User: What is the target, and where does the binder sit?

Target: ARQQVQMSEQEEDQSQSKGGRPRKPESERRSLTHGLRLSPNEKKKLEQRAKRAGLNLSEYIRRRALGKKIQTKVEEEAIRQIRRAGVNLNQIAKWANQGRNEAVHSAAKSTIQEVKQAIRQLL

Starting binder: MSISKLLSKALKEAIKDLFELAEIIKEINDDDDDDDDDDEIIRELLELIKALVSFYEDVAKNPKKISKETVKKFLKKLQ

Structure prediction before any mutation:
Amino acid sequence: ARQQVQMSEQEEDQSQSKGGRPRKPESERRSLTHGLRLSPNEKKKLEQRAKRAGLNLSEYIRRRALGKKIQTKVEEEAIRQIRRAGVNLNQIAKWANQGRNEAVHSAAKSTIQEVKQAIRQLL
Amino acid sequence: MSISKLLSKALKEAIKDLFELAEIIKEINDDDDDDDDDDEIIRELLELIKALVSFYEDVAKNPKKISKETVKKFLKKLQ
Repeated sequence: ARQQVQMSEQEEDQSQSKGGRPRKPESERRSLTHGLRLSPNEKKKLEQRAKRAGLNLSEYIRRRALGKKIQTKVEEEAIRQIRRAGVNLNQIAKWANQGRNEAVHSAAKSTIQEVKQAIRQLL
Repeated sequence: MSISKLLSKALKEAIKDLFELAEIIKEINDDDDDDDDDDEIIRELLELIKALVSFYEDVAKNPKKISKETVKKFLKKLQ
């Protein structure tokens, strides 16, 4: 008996001959389900589209739902950040008129970085 | 309205505003003594504007989606 025989306490541990897939972090595991009610026509149409793509139904729905949604949110945030840089120009002009040169320089450096990051997030 | 159209509008406005920002910095600097901070900020603004114009043109050319290659090209111009 080997209580320190590590593999016996976890039947799905690594190194086993079954070649199991490495474990994903908890946040990436597909451990949750959500029921989706479909009419017969809806199910048939979705199954046809999934079959043409070489996917099972759940995977097809997941890919279509996640891809557009995630991309749209990131693009909207980038647009908001770019516009934010433009709004700051009125404040910068006020500081310049007040002779607050260090505030103008600091804001300019910040604006440059904000625009860069807004576009970088589109990667 | 398409997302690329909104982005193009925001980029156009940002380019215009960044030009104005560069002018503001140029006008408040009356010490022309090789103060590298002021010259560097203006240089960085102009490089950013050039990269943004190129990015704006690429987005307008392919309005359906913004490719990762286009974003990488923008970031490379600022290296």

Reply: The target is a plasmid mobilization protein from Salinibacter. The 79-residue minibinder lays three helices against a mostly helical, largely hydrophobic surface running roughly from target Glu75 to Leu123. The structures and binding effects described here, however plausible, are computed rather than measured.

User: The starting binder is our first baseline. Its Leu7 touches target Ile79, and its Leu45 touches target Ile112. What is the expected effect of Leu7Phe + Leu45Tyr?

Reply: It is expected to diminish binding greatly. The mutant has no reliable placement on the target; the aromatic rings may be too bulky here.

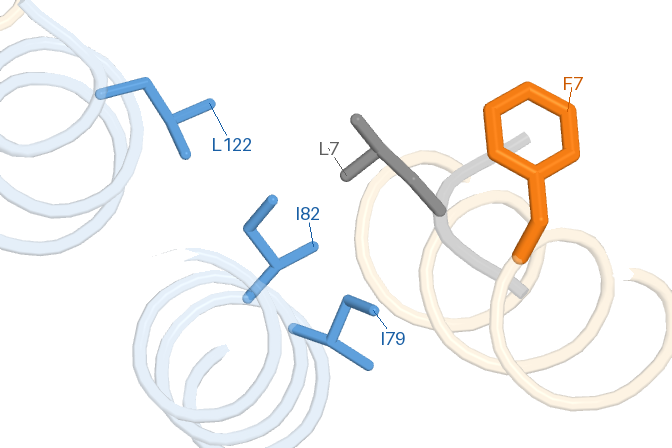
Leu7Phe overlaid on the baseline pose near target Ile79, Ile82 and Leu122, with the old side chain gray, the new orange and target residues blue. The close-ups each come from a single predicted structure, whose polar contacts are dashed; the text goes by what most predictions agree on, which may be fewer bonds.

User: Binder Glu20 meets target Leu89, and Leu52 meets target Val115. True or false: Glu20Tyr + Leu52Lys binds less tightly than the baseline.

Reply: True, far less tightly in the prediction, with its position uncertain. Burying a charged lysine against valine could be costly, though either mutation may be responsible.

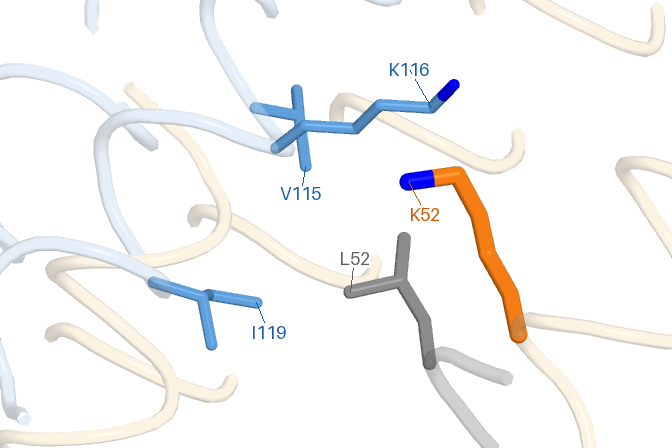
Leu52Lys overlaid on the baseline pose near target Val115, Lys116 and Ile119.

User: Binder Asp37 has no lasting contact, while Leu48 rests against target Ile112 and Val115. Would you expect Asp37Lys + Leu48Phe to loosen the hold?

Reply: No, it is predicted to tighten it, and this becomes the baseline. Phe48 keeps both partners and reaches target Lys116, while Lys37 grazes target His105. Binder Leu18 replaces Glu20 against target Leu89, Leu75 gains target Lys116, and Ile28 loses target Asn101 and Val104. The ring may fill the hydrophobic patch better, but its contribution is not isolated.

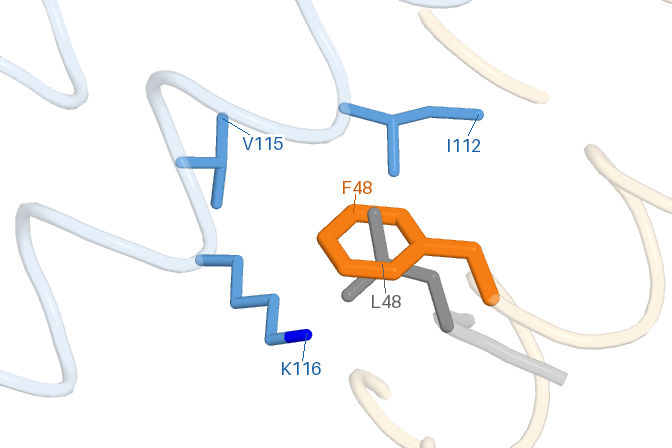
Leu48Phe with target Ile112, Val115 and Lys116.

User: Back to the leucines on target Ile79 and Ile112: how does Leu7Ser + Leu45Ile change binding?

Reply: It severely erodes predicted binding, leaving no dependable arrangement. Serine offers little hydrophobic surface, and isoleucine's branching may fit poorly.

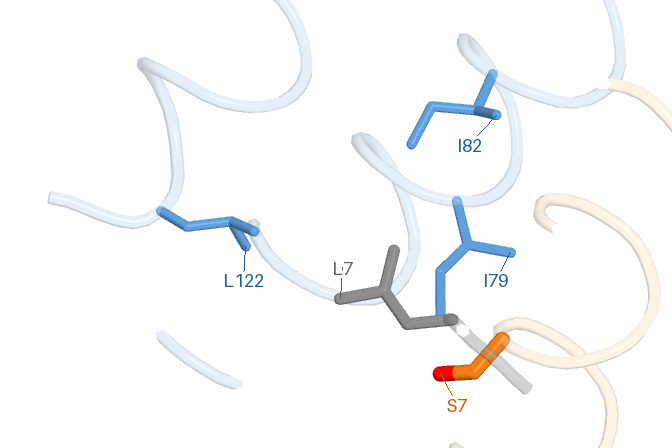
Leu7Ser overlaid on the baseline pose near target Ile79, Ile82 and Leu122.

User: Binder Val53 has no regular partner; Val71 touches target Ile119, Leu122 and Leu123. What should Val53Lys + Val71Leu do?

Reply: It is expected to diminish binding sharply. Lys53 stays unengaged, Leu71 loses target Ile119, and binder Lys68 and Leu75 lose target Leu123 and Lys116, respectively. The longer leucine may displace the third helix.

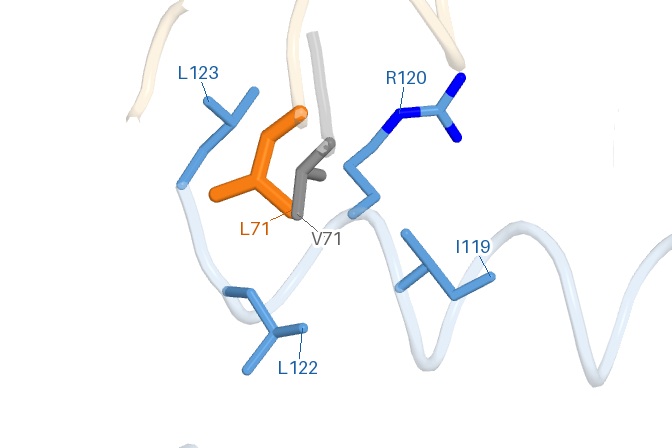
Val71Leu with target Ile119, Leu122 and Leu123.

User: Binder loop residue Ile66 brushes target Leu122, and Phe74 lies against target Ile119. True or false: Ile66Trp + Phe74Trp binds less tightly.

Reply: True, the modelled binding is much weaker. Both tryptophans engage those same partners, while first-helix contacts rearrange and binder Leu75 loses target Lys116. The contacts do not readily explain so large a drop.

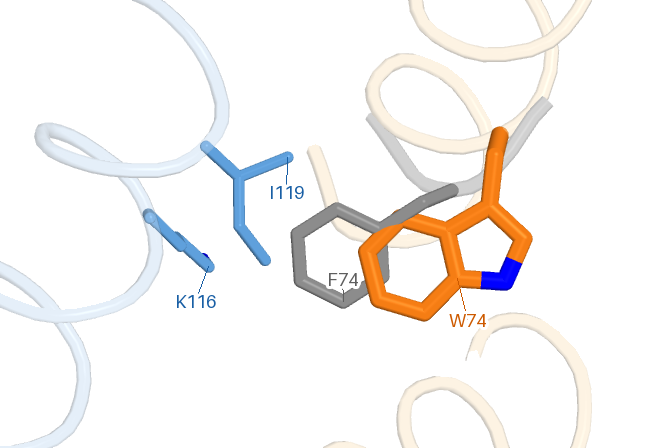
Phe74Trp with target Lys116 and Ile119.

User: Binder Phe48 covers target Ile112, Val115 and Lys116; Leu75 meets target Lys116, Arg120 and Leu123. Would Phe48Ser + Leu75Trp loosen the hold?

Reply: Yes, the predicted hold loosens greatly, with no clear binding geometry. Serine probably leaves a gap, and tryptophan may crowd its neighbours.

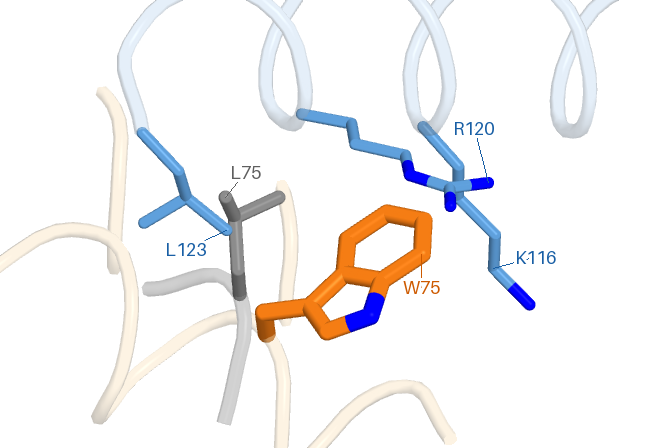
Leu75Trp with target Lys116, Arg120 and Leu123.

User: Binder Leu11 skims target Ile82 and Ile119, and Leu78 contacts target Lys116. How does Leu11Val + Leu78Arg change binding?

Reply: It erodes computed binding badly, and the placement is unresolved. Arginine may repel the target lysine, while the shorter valine could weaken packing.

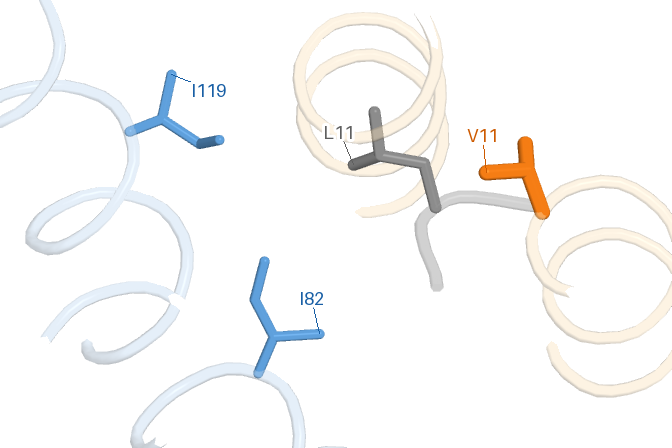
Leu11Val with target Ile82 and Ile119.

User: Binder Ile3 sits against target Glu75 and Ile79; Leu6 just reaches target Ile79 and Arg83. What is expected of Ile3Lys + Leu6Arg?

Reply: Binding is expected to diminish steeply. Lys3 only grazes the old partners. Arg6 leans on target Ile79 but approaches target Arg83, suggesting charge repulsion.

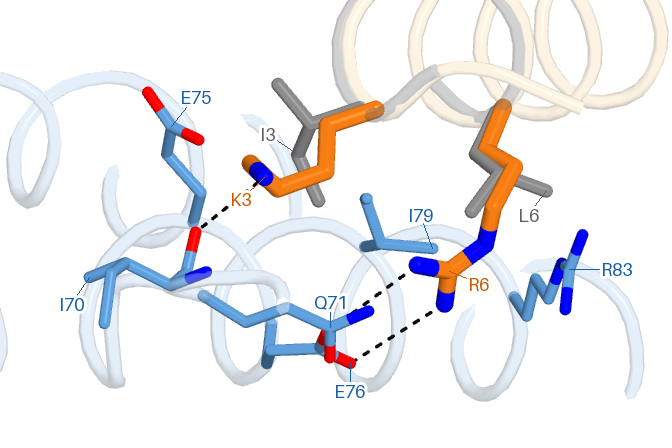
Ile3Lys + Leu6Arg with target Glu75, Ile79 and Arg83.

User: Take binder Phe48 and Leu75 again, which share target Lys116. True or false: Phe48Tyr + Leu75Ile binds less tightly.

Reply: True, by a wide predicted margin, and its contacts cannot be trusted. A buried hydroxyl or altered branching might spoil a close fit.

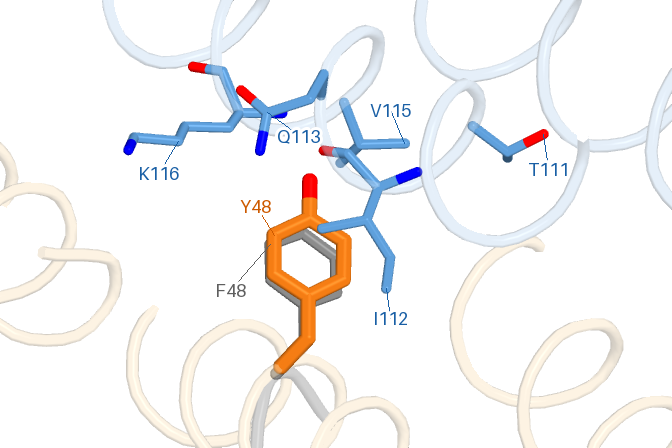
Phe48Tyr overlaid on the baseline pose near target Ile112, Val115 and Lys116.

User: Binder Glu44 lightly contacts target Lys109 and Ile112, and Lys68 rests on target Leu123. Would Glu44Ala + Lys68Ile loosen the hold?

Reply: Yes, the modelled hold is far looser, with no settled orientation. Losing lysine's reach toward the target's chain end may matter, though the mutations are not separated.

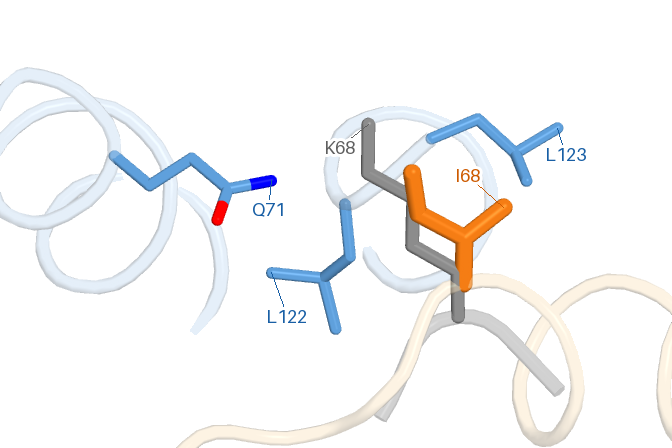
Lys68Ile with target Gln71, Leu122 and Leu123.

User: With binder Glu44 near target Lys109 and Phe74 on target Ile119, how does Glu44Arg + Phe74Leu change binding?

Reply: It erodes predicted binding heavily. No convincing complex emerges; leucine may fail to fill the ring's space.

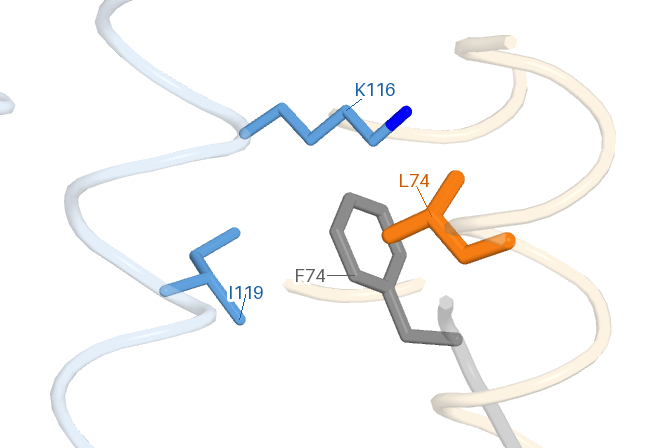
Phe74Leu overlaid on the baseline pose near target Lys116 and Ile119.

User: At those same contacts, what is the expected effect of Glu44Asp + Phe74Leu?

Reply: Binding is again expected to diminish greatly, with placement uncertain. Aspartate preserves the negative charge, so suspicion falls on the shared Phe74Leu.

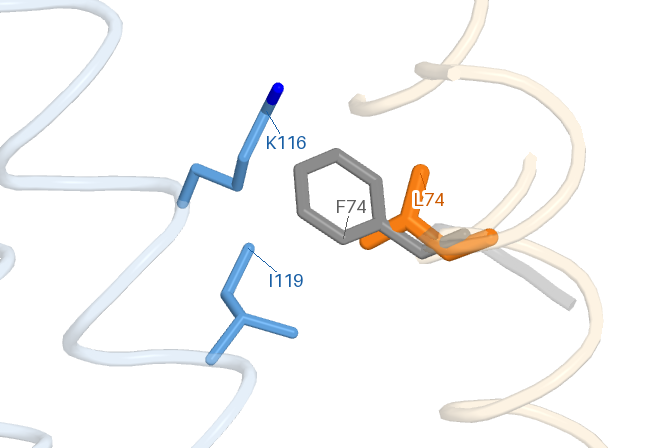
Phe74Leu with target Lys116 and Ile119.

User: Binder Leu45 and Phe74 meet target Ile112 and Ile119, respectively. True or false: Leu45Arg + Phe74Tyr binds less tightly.

Reply: True, computed binding is far weaker and the geometry unclear. Both mutations bring polar groups to hydrophobic contacts, a likely penalty.

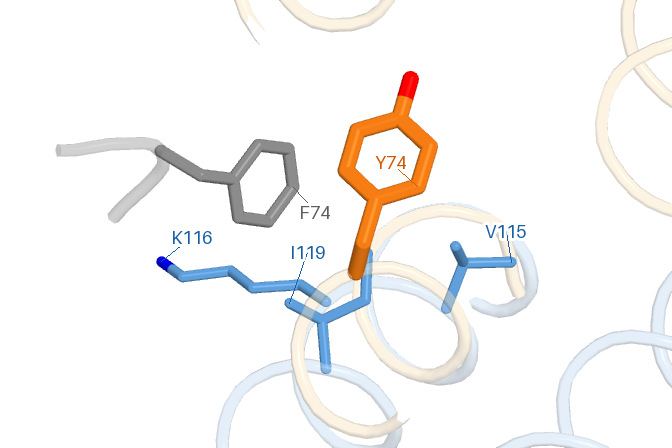
Phe74Tyr overlaid on the baseline pose near target Val115, Lys116 and Ile119.

User: Binder Ile3 touches target Glu75 and Ile79, while Lys5 has no consistent partner. Would Ile3Asn + Lys5Glu loosen the hold?

Reply: No, the predicted hold tightens, making this the baseline. Asn3 keeps both partners, adds target Gln71 and hydrogen-bonds to target Glu75. Binder Leu6 settles on target Ile79, and Ile66 on target Glu75. A short amide seems suited to this polar edge, although Glu5, still unengaged, could help by stabilizing the start of its helix.

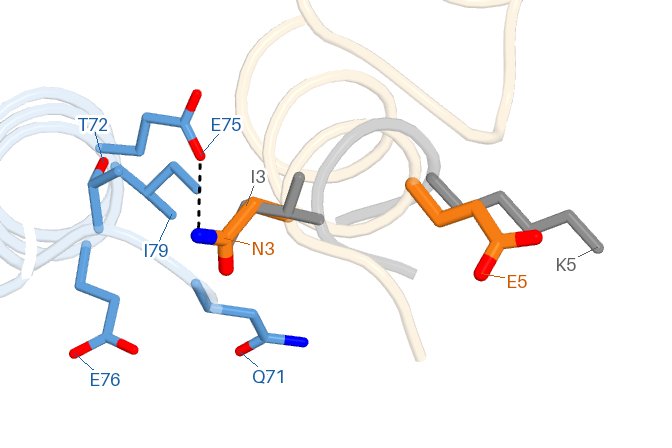
Ile3Asn + Lys5Glu with target Gln71, Glu75 and Ile79.

User: Binder Ile24 contacts target Ala93, and Glu44 now lies against target Lys109. How does Ile24Thr + Glu44Arg change binding?

Reply: It leaves predicted binding about as is, so the baseline stays. Thr24 skims target Ala93, Ala96 and Asn97, and Arg44 sits near the similarly charged target Lys109. This tolerance further implicates Phe74Leu in the earlier losses.

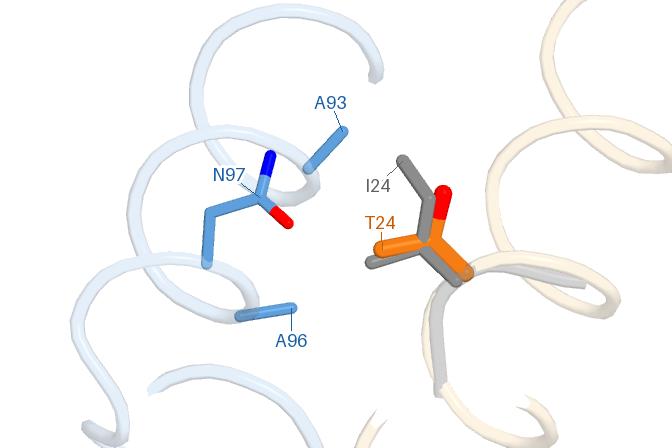
Ile24Thr with target Ala93, Ala96 and Asn97.

User: Binder Phe48 now covers target Ile112 and Val115, and Ile66 meets target Glu75. What should Phe48Met + Ile66Tyr do?

Reply: It is expected to diminish binding drastically, without a reliable placement. Flexible methionine may replace the ring poorly, or tyrosine may crowd the loop.

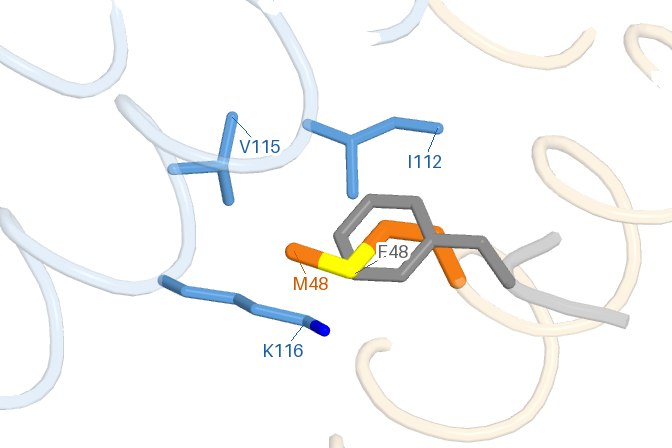
Phe48Met with target Ile112, Val115 and Lys116.

User: Binder Glu40 lacks a stable contact, unlike Phe48 on that hydrophobic patch. True or false: Glu40Phe + Phe48Pro binds less tightly.

Reply: True, much less tightly as modelled, with contacts undetermined. Proline removes the aromatic surface and probably disrupts the second helix.

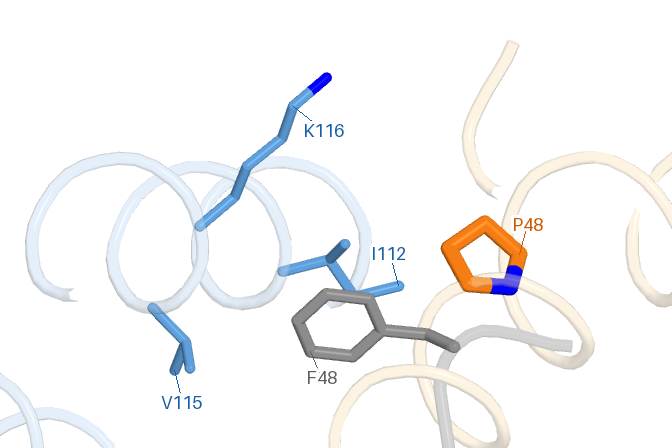
Phe48Pro overlaid on the baseline pose near target Ile112, Val115 and Lys116.

User: Binder Asn3 engages target Gln71, Glu75 and Ile79, while Lys37 grazes target His105. Would Asn3Ile + Lys37Asp loosen the hold?

Reply: Yes, it is predicted to loosen. Ile3 loses target Gln71 and the hydrogen bond, and binder Leu6 and Leu75 lose target Ile79 and Leu123, respectively. Asp37 still grazes the histidine, which points toward Asn3 mattering without proving it.

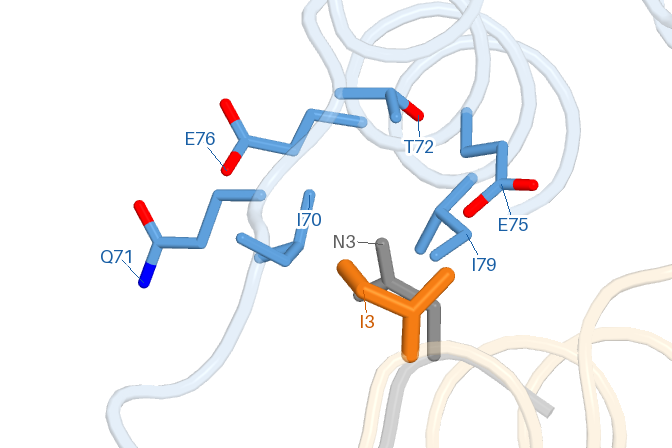
Asn3Ile with target Gln71, Glu75 and Ile79.

User: Which design is best overall?

Reply: The predictions favor the one carrying Ile3Asn + Lys5Glu + Asp37Lys + Leu48Phe: MSNSELLSKALKEAIKDLFELAEIIKEINDDDDDDDKDDEIIRELLEFIKALVSFYEDVAKNPKKISKETVKKFLKKLQ

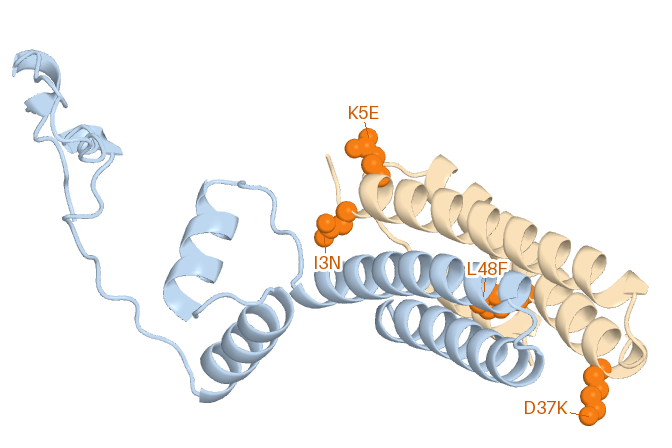
The final complex, with the target pale blue, the binder pale orange and side chains that differ from the start as orange spheres.

User: What does this target want from a binder?

Reply: The predictions favor a closely fitted hydrophobic face. Binder Leu7 covers target Ile79; Leu45, Phe48 and Leu52 cover target Ile112 and Val115; and Val71, Phe74, Leu75 and Leu78 line the target from Lys116 to Leu123. Phenylalanine appears preferred at binder positions 48 and 74, and compact valine at 71.

At the edges, they favor hydrogen bonds: binder Asn3 to target Glu75, Asp38 to target His105, and Lys68 to the backbone of target Leu122 and Leu123. Binder positions 24 and 44 look more forgiving.

Because the mutations come in pairs, individual preferences remain inferences. Still, the predictions argue against charged or very small residues in place of the interface leucines and phenylalanines, extra bulk on the third helix, proline within a helix, and positive charge beside target Arg83 or Lys116.